User: The target is an EthD family reductase from Alkalihalobacterium: MAKLLVVYDQPTNKEGFDAHYFGTHIPLAEKLPNVKSVQANRVLGVQNSDLNPYLVVQIEFDNMEELNQNMGSPQGKELTADGKNLMEFISKPPTIMIVD

The starting binder is a nanobody: QVQLVESGGGLVQAGGSLRLSCAVSGRTSGIIVAGWFRQAPGKEREFVATIVWSSGTTLYADSVKGRFTISRDTAKNMVFLQMNSLKIEDTALYYCAVYREESSGNPFLAVIKMYWGQGTQVTVSS

Predicted structure:
Amino acid sequence: MAKLLVVYDQPTNKEGFDAHYFGTHIPLAEKLPNVKSVQANRVLGVQNSDLNPYLVVQIEFDNMEELNQNMGSPQGKELTADGKNLMEFISKPPTIMIVD
Amino acid sequence: QVQLVESGGGLVQAGGSLRLSCAVSGRTSGIIVAGWFRQAPGKEREFVATIVWSSGTTLYADSVKGRFTISRDTAKNMVFLQMNSLKIEDTALYYCAVYREESSGNPFLAVIKMYWGQGTQVTVSS
């Protein structure tokens, strides 16, 4: 199992972010050719940290090979390119981690 | 469970108008965003419009901006799409969707879950 863990900090424009993210961005992630799951979570609280995250997204693949193939696909490139459109509503790019 | 039922589709001449409705029932608390998507024959499903449930903030696909208007009635849990100046390329199966913020087993995270309707057909003829 391999996951992309994507963390968005508090947007400068929450309403614009939500409209775009759920209308355009997350459906692009669901188009990935062999994605196992896409899960979005609203952050309700943080412990032991000064971080102020807003949304956490997990994109699950069967293994690292599938992760690399999906993210390198035309659909994966389209998803990555849409990240530019989200920058209108956030002050910095999301933190992206690969976890197992 | 959340259930979505679309209505208002049909056959219309180019330049005409239709109004789509979506009734949301079941567990309707926690809706954060509603939207319309469409799928034409032989094409992938595509974004049409979204509305933020609480504020009414909207976003439209470039292909429909100025012609389509999304709205919602939060008291009746209804989502609408007013489609004006319809074109042949607007022919598609139109789906209503909502995103709902739901409790999870994790006290630090709420799950955002997407629900879809069955779709309503819009056919635009010359």
């Amino acid at each position: 199992m391999a996951k992309l863990l994507v963390v968005y900090d508090q947007p400068t424009n929450k309403e614009g972010f939500d409209a775009h993210y759920f209308g355009t961005h997350i459906p692009l992630a669901e188009k990935l050719p062999n994605v196992k799951s896409v899960q979005a979570n609203r952050v309700l609280g943080v412990q032991n940290s000064d971080l102020n995250p807003y949304l956490v997204v997990q994109i699950e693949f069967d293994n690292m090979e599938e992760l690399n193939q999906n993210m390198g696909s035309p659909q994966g490139k389209e998803l990555t390119a849409d990240g530019k459109n989200l920058m209108e509503f956030i002050s910095k790019p999301p933190t992206i981690m690969i976890v197992d | 469970q959340v259930q979505l039922v679309e209505s208002g589709g049909g056959l219309v001449q180019a330049g005409g108008s239709l109004r789509l409705s979506c009734a949301v029932s079941g567990r309707t608390s926690g809706i954060i965003v509603a939207g319309w998507f469409r799928q034409a024959p032989g094409k992938e499903r595509e974004f049409v419009a979204t509305i933020v449930w609480s504020s009414g903030t909207t976003l439209y696909a470039d292909s429909v901006k100025g012609r389509f208007t999304i709205s919602r009635d939060t008291a009746k849990n209804m989502v609408f799409l007013q489609m004006n100046s319809l074109k042949i390329e607007d022919t598609a199966l139109y789906y209503c969707a909502v995103y709902r913020e739901e409790s999870s087993g994790n006290p630090f995270l709420a799950v955002i879950k997407m629900y879809w309707g069955q779709g309503t057909q819009v056919t635009v003829s010359s």

Where do they meet?

Expert: The nanobody covers a helical stretch of the target and a neighboring strand. CDR2 sits by target E15 and A19, CDR1 by target F22, and the framework over target G23, P27 and K31. CDR3 pairs its backbone with the strand around target A40 and R42. Numbering is sequential along each chain, not by an antibody scheme. All structures and outcomes here are a model's predictions, plausible but untested by experiment.

User: What does V111E do?

Expert: V111E is favored by the calculation and becomes the parent, the design on which further edits build. In CDR3, V111 only grazes target A40 and N41, whereas glutamate rests against target Q39. A longer, polar side chain may suit that polar neighbor. Nearby, binder F108 gains a backbone hydrogen bond with target G45, while binder A110 loses one to target N41.

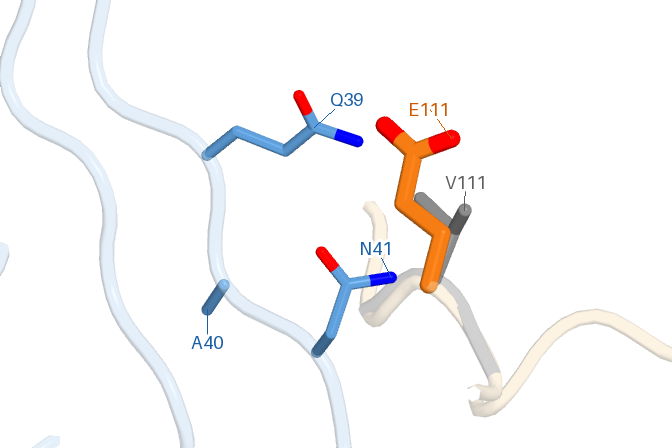
V111E beside target Q39, A40 and N41, with the old side chain gray, the new one orange and target residues blue. In every panel, a dashed line is a polar contact in that particular model; the text goes by what most predictions agree on, which may be fewer bonds.

User: How about S54K in CDR2?

Expert: S54K comes out level with the parent. Serine just brushes target E15, and lysine finds no lasting partner despite its complementary charge. S54 stays.

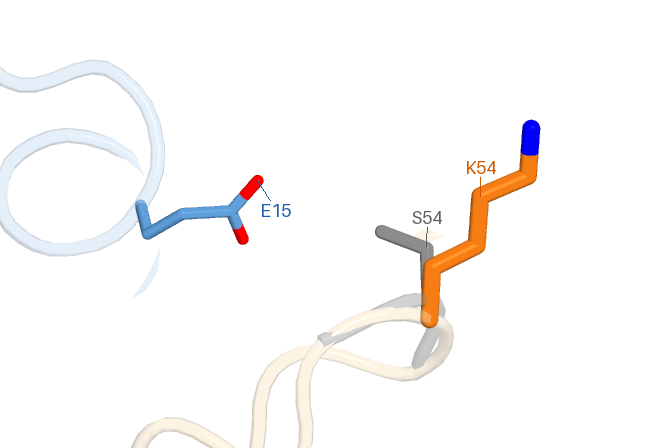
S54K near target E15.

User: And F108G in CDR3?

Expert: F108G is inferior by the score. Glycine keeps the backbone hydrogen bonds with target L44 and G45 but gives up the ring's packing against target G45, V46 and Q47, the likely cost. Binder E111 also leaves target Q39, though binder A110 regains its bond to target N41.

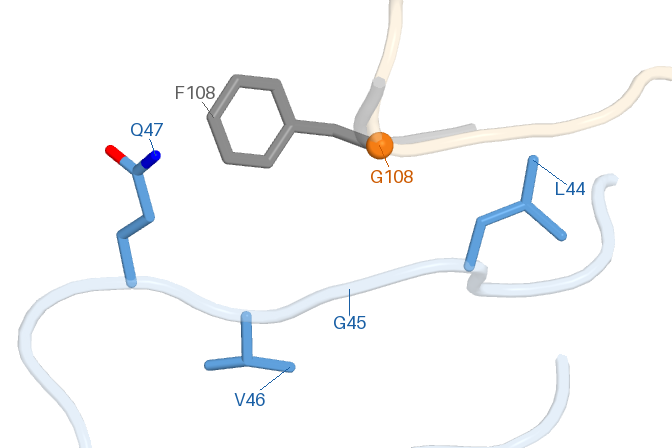
F108G with target L44, G45, V46 and Q47.

User: What happens with S54N?

Expert: The calculation has no real preference between S54N and the parent, so serine remains. Like lysine, asparagine makes no consistent contact with the target, suggesting that this side chain contributes little.

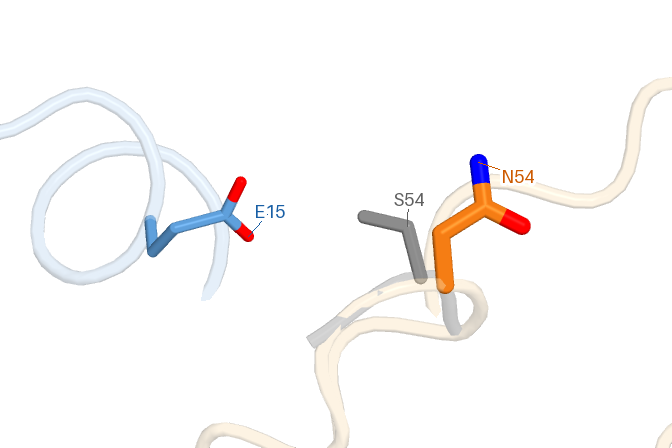
S54N near target E15.

User: What about E101D in CDR3?

Expert: E101D falls far behind in the prediction. Both acids lie against target R42 and form a salt bridge with it. Elsewhere, binder E111 loses target Q39 and binder A110 gains a bond to target N41. The shorter aspartate may strain the pairing, but the contacts do not explain so large a drop.

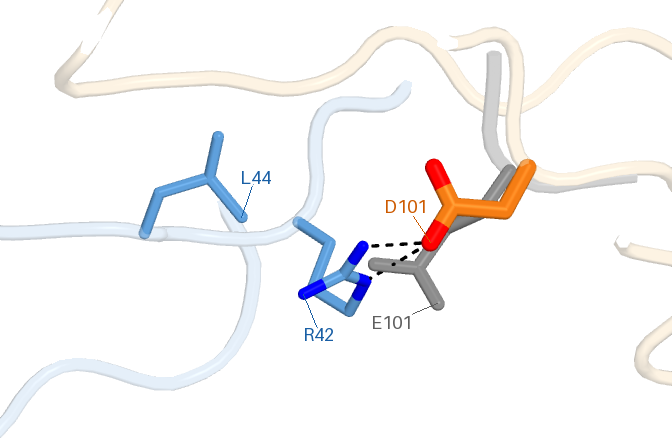
E101D with target R42 and L44.

User: How does S55G fare?

Expert: S55G comes out ahead and joins V111E in the parent. Serine touches and hydrogen-bonds to target E15, while glycine bonds to it through the backbone. Binder S54 and the backbone of binder T57 also gain hydrogen bonds to that glutamate, and binder V52 reaches target D18. Glycine may let this CDR2 turn settle around the carboxylate.

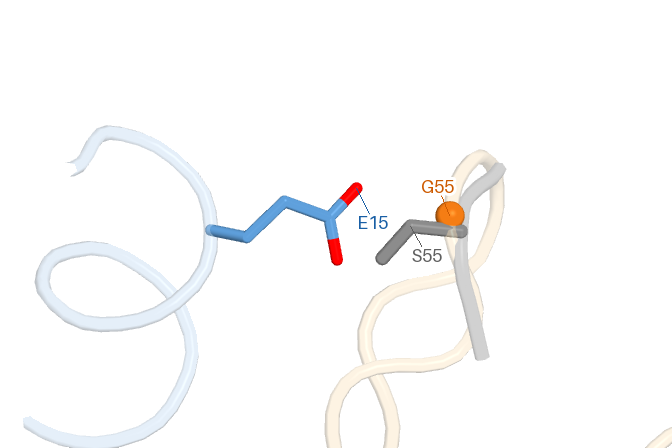
S55G beside target E15.

User: What does T57H/L109A give?

Expert: This mutant is disfavored by the calculation, and neither edit is kept. In CDR2, histidine retains the backbone bond to target E15 and adds contact with target G16, but threonine's side-chain hydrogen bond is gone. In CDR3, alanine still meets target N41 but no longer reaches target V43, and binder F108 slips off target V46. Either edit, or both, could be responsible.

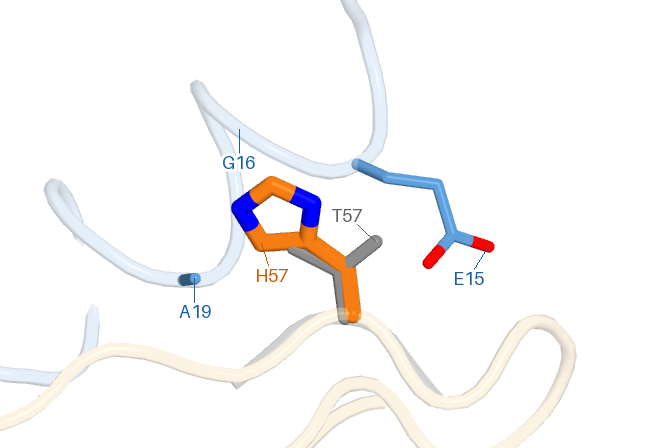
T57H with target E15, G16 and A19.

User: And V33M in CDR1?

Expert: By the score, V33M is inferior to the parent. Methionine keeps valine's contacts with target D18 and F22 and adds target A19. However, binder T50 loses its hydrogen bond to the backbone of that alanine, and binder V52 loses target D18. The longer side chain seems to disturb its CDR2 neighbors.

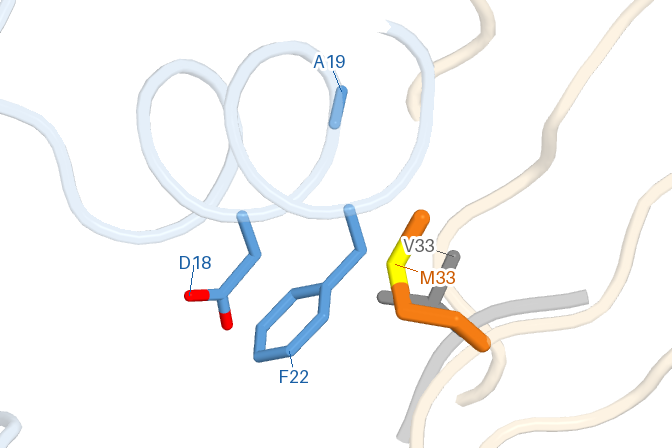
V33M with target D18, A19 and F22.

User: What comes of L59A/M114R?

Expert: L59A/M114R is superior by the score and becomes the parent. In CDR3, M114 has no stable partner, whereas arginine forms a salt bridge with target E30. In CDR2, alanine keeps leucine's contact with target A19 but gives up target H20.

The rest of the interface shifts too. Binder E44 and T50 gain packing against target K31 and A19, respectively, and binder A110 bonds to target N41 again. Binder S54 and F108 lose their hydrogen bonds to target E15 and G45, and binder Y99 leaves target I26. The new salt bridge is a plausible source of the gain, but no mutant separates the two edits.

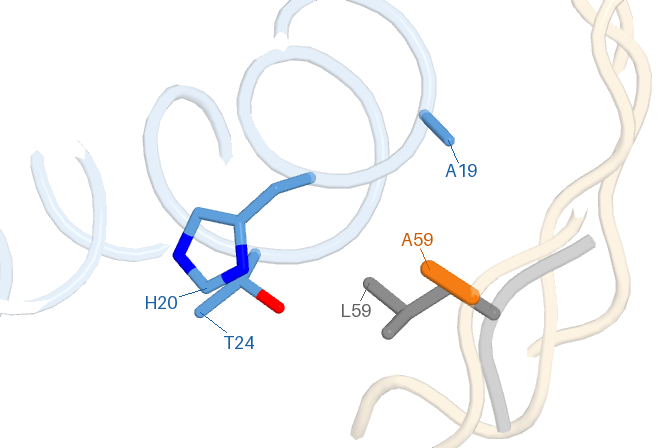
L59A with target A19, H20 and T24.

User: How about G56S in CDR2?

Expert: G56S roughly ties with the parent and is not adopted. Either residue only skims target E15. Binder G55 and T57 lose their backbone bonds to that glutamate, and CDR3 trades its bond to target N41 for a bond to target G45 and contact with target Q39, with no clear net effect.

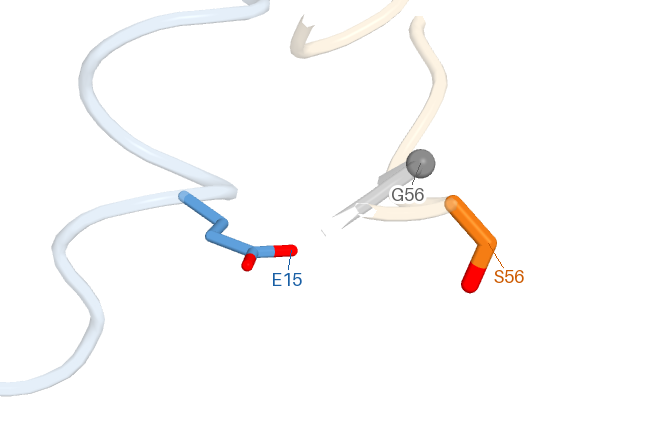
G56S near target E15.

User: What if G55S puts the serine back?

Expert: G55S is neither favored nor disfavored, so G55 stays. Serine again touches and hydrogen-bonds to target E15, replacing the backbone bonds from binder G55 and T57. Glycine's earlier advantage does not show in this parent, so it may depend on the surrounding sequence.

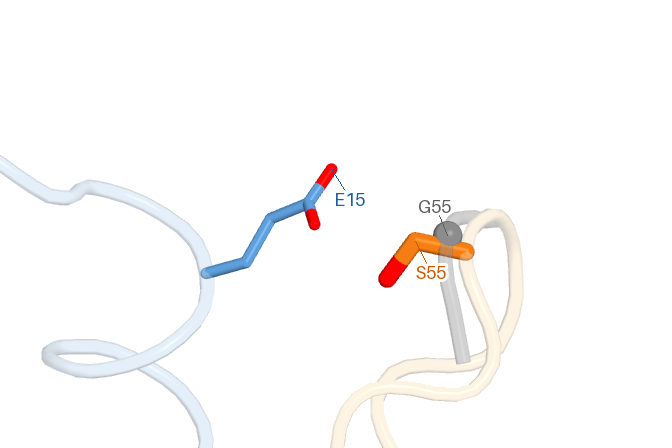
G55S beside target E15.

User: What does V33F/E101R do?

Expert: The calculation strongly disfavors V33F/E101R. Arginine replaces the salt bridge to target R42 with a positive charge close to another positive charge. Phenylalanine keeps target F22 but loses target D18, and binder I32 comes away from target F22, among other shifts. Repulsion is a likely contributor, although the edits are not separated, and E101D suggests that charge is not all that matters there.

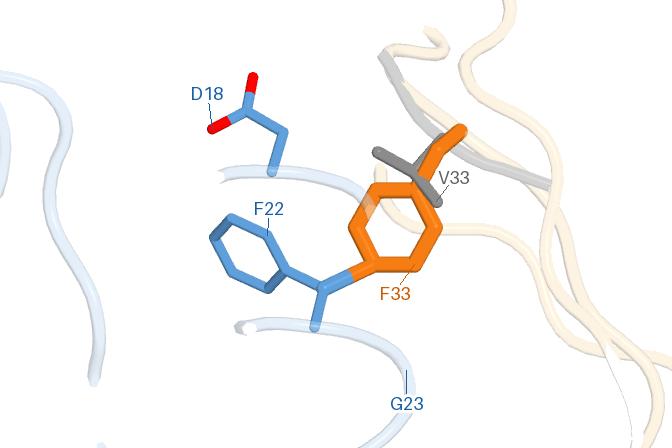
V33F with target D18, F22 and G23.

User: And G55R/N106F?

Expert: This mutant comes out far behind the parent. Arginine lies against target E15 without forming a salt bridge, and the backbone bonds from binder positions 55 and 57 disappear. In CDR3, N106 grazes target L44, while phenylalanine finds no regular contact. Farther off, binder E44 loses its salt bridge and packing with target K31. That suggests a wider shift in the binder's seating, which cannot be assigned to either edit alone.

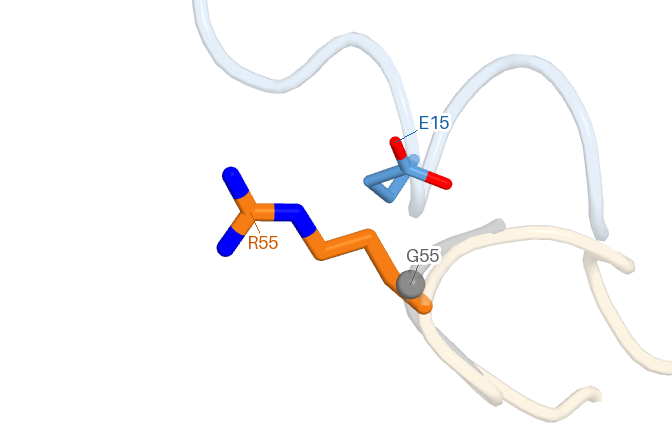
G55R beside target E15.

User: How does G56A compare?

Expert: G56A is about even by the score, and the parent keeps glycine. Alanine likewise stays at the fringe of target E15. As with G56S, binder G55 and T57 lose their backbone bonds to it, so those bonds appear dispensable here.

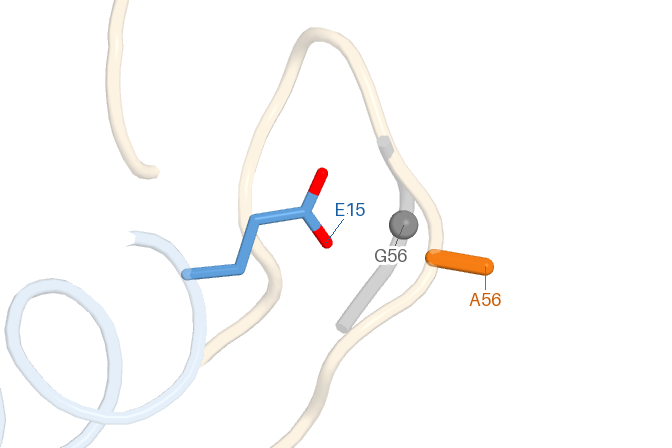
G56A near target E15.

User: What about L109M?

Expert: L109M leaves the prediction essentially unchanged, and leucine stays. Methionine keeps contact with target N41 and exchanges target V43 for target V56, while neighboring CDR3 contacts reshuffle. One sizable hydrophobic side chain apparently stands in for another.

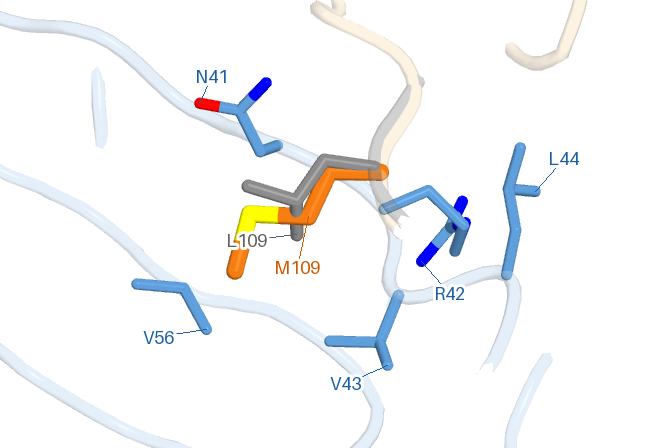
L109M with target N41, R42, V43, L44 and V56.

User: How does V33P fare?

Expert: V33P is disfavored by the calculation. Proline holds target F22 but loses target D18, which binder I32 picks up. Other contacts change in both directions, with binder E44, T50 and F108 each losing some packing. No single loss explains the result, but together with V33M it suggests that valine's compact, branched shape fits this spot.

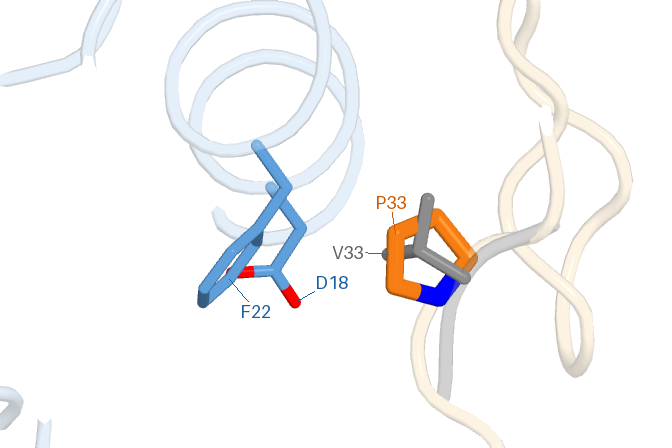
V33P with target D18 and F22.

User: And A110V in CDR3?

Expert: A110V comes out neither ahead nor behind, so alanine remains. Valine preserves the backbone bonds to target N41 and R42 and the contact with target L44, and adds packing against target R42. The extra bulk brings no clear benefit, perhaps because this position works mainly through its backbone.

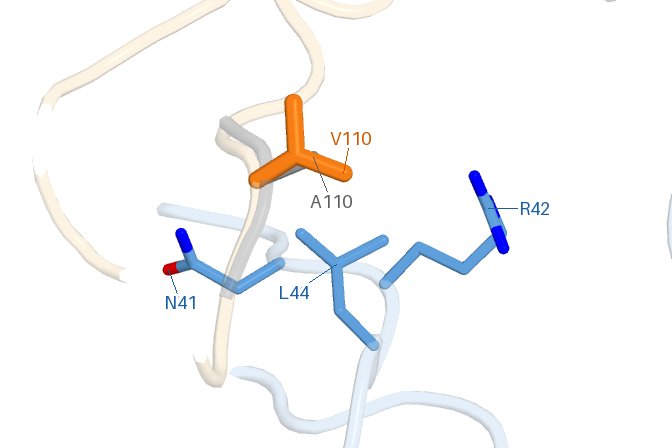
A110V with target N41, R42 and L44.

User: Which design is best overall?

Expert: The parent carrying S55G/L59A/V111E/M114R comes out far ahead of the start, with a confidently predicted interface. Its sequence is: QVQLVESGGGLVQAGGSLRLSCAVSGRTSGIIVAGWFRQAPGKEREFVATIVWSGGTTAYADSVKGRFTISRDTAKNMVFLQMNSLKIEDTALYYCAVYREESSGNPFLAEIKRYWGQGTQVTVSS

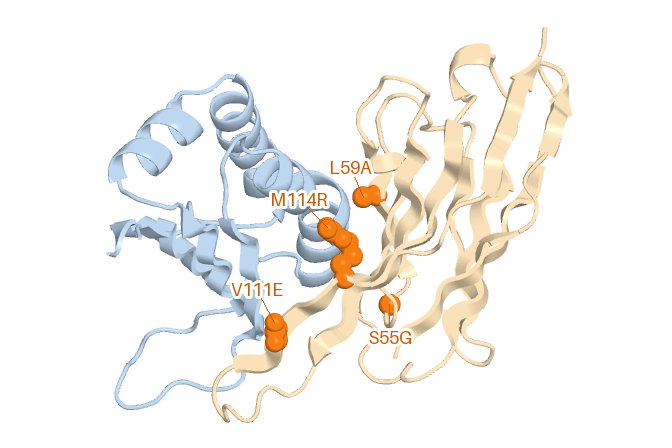
The final complex, with the target pale blue, the binder pale orange and the edits S55G/L59A/V111E/M114R as orange spheres.

User: What does this target want from a binder?

Expert: The predictions favor a CDR3 whose backbone pairs with target A40, R42 and L44, here through binder I112, A110 and F108. They prefer phenylalanine to glycine at binder 108 and tolerate methionine at 109 or valine at 110. On the helical side, binder I32, V33 and Y99 gather around target F22, with valine preferred to methionine or proline at 33.

Around that hydrophobic center, the favored design pairs opposite charges: binder E101 with target R42, binder E44 with target K31, and binder R114 with target E30, the last favored in company with binder A59. Position 101 appears to need glutamate's length as well as its charge. Glutamate is also favored over valine at binder 111, although its contact with target Q39 does not persist in the final design.

Near target E15, the predictions accept glycine or serine at binder 55 and are indifferent to the edits tried at 54 and 56. They weigh against shortening binder E101 or stripping the ring from binder F108. Less certainly, since the evidence comes from paired edits, they also disfavor arginine at binder 55 or 101, and histidine at 57 combined with alanine at 109.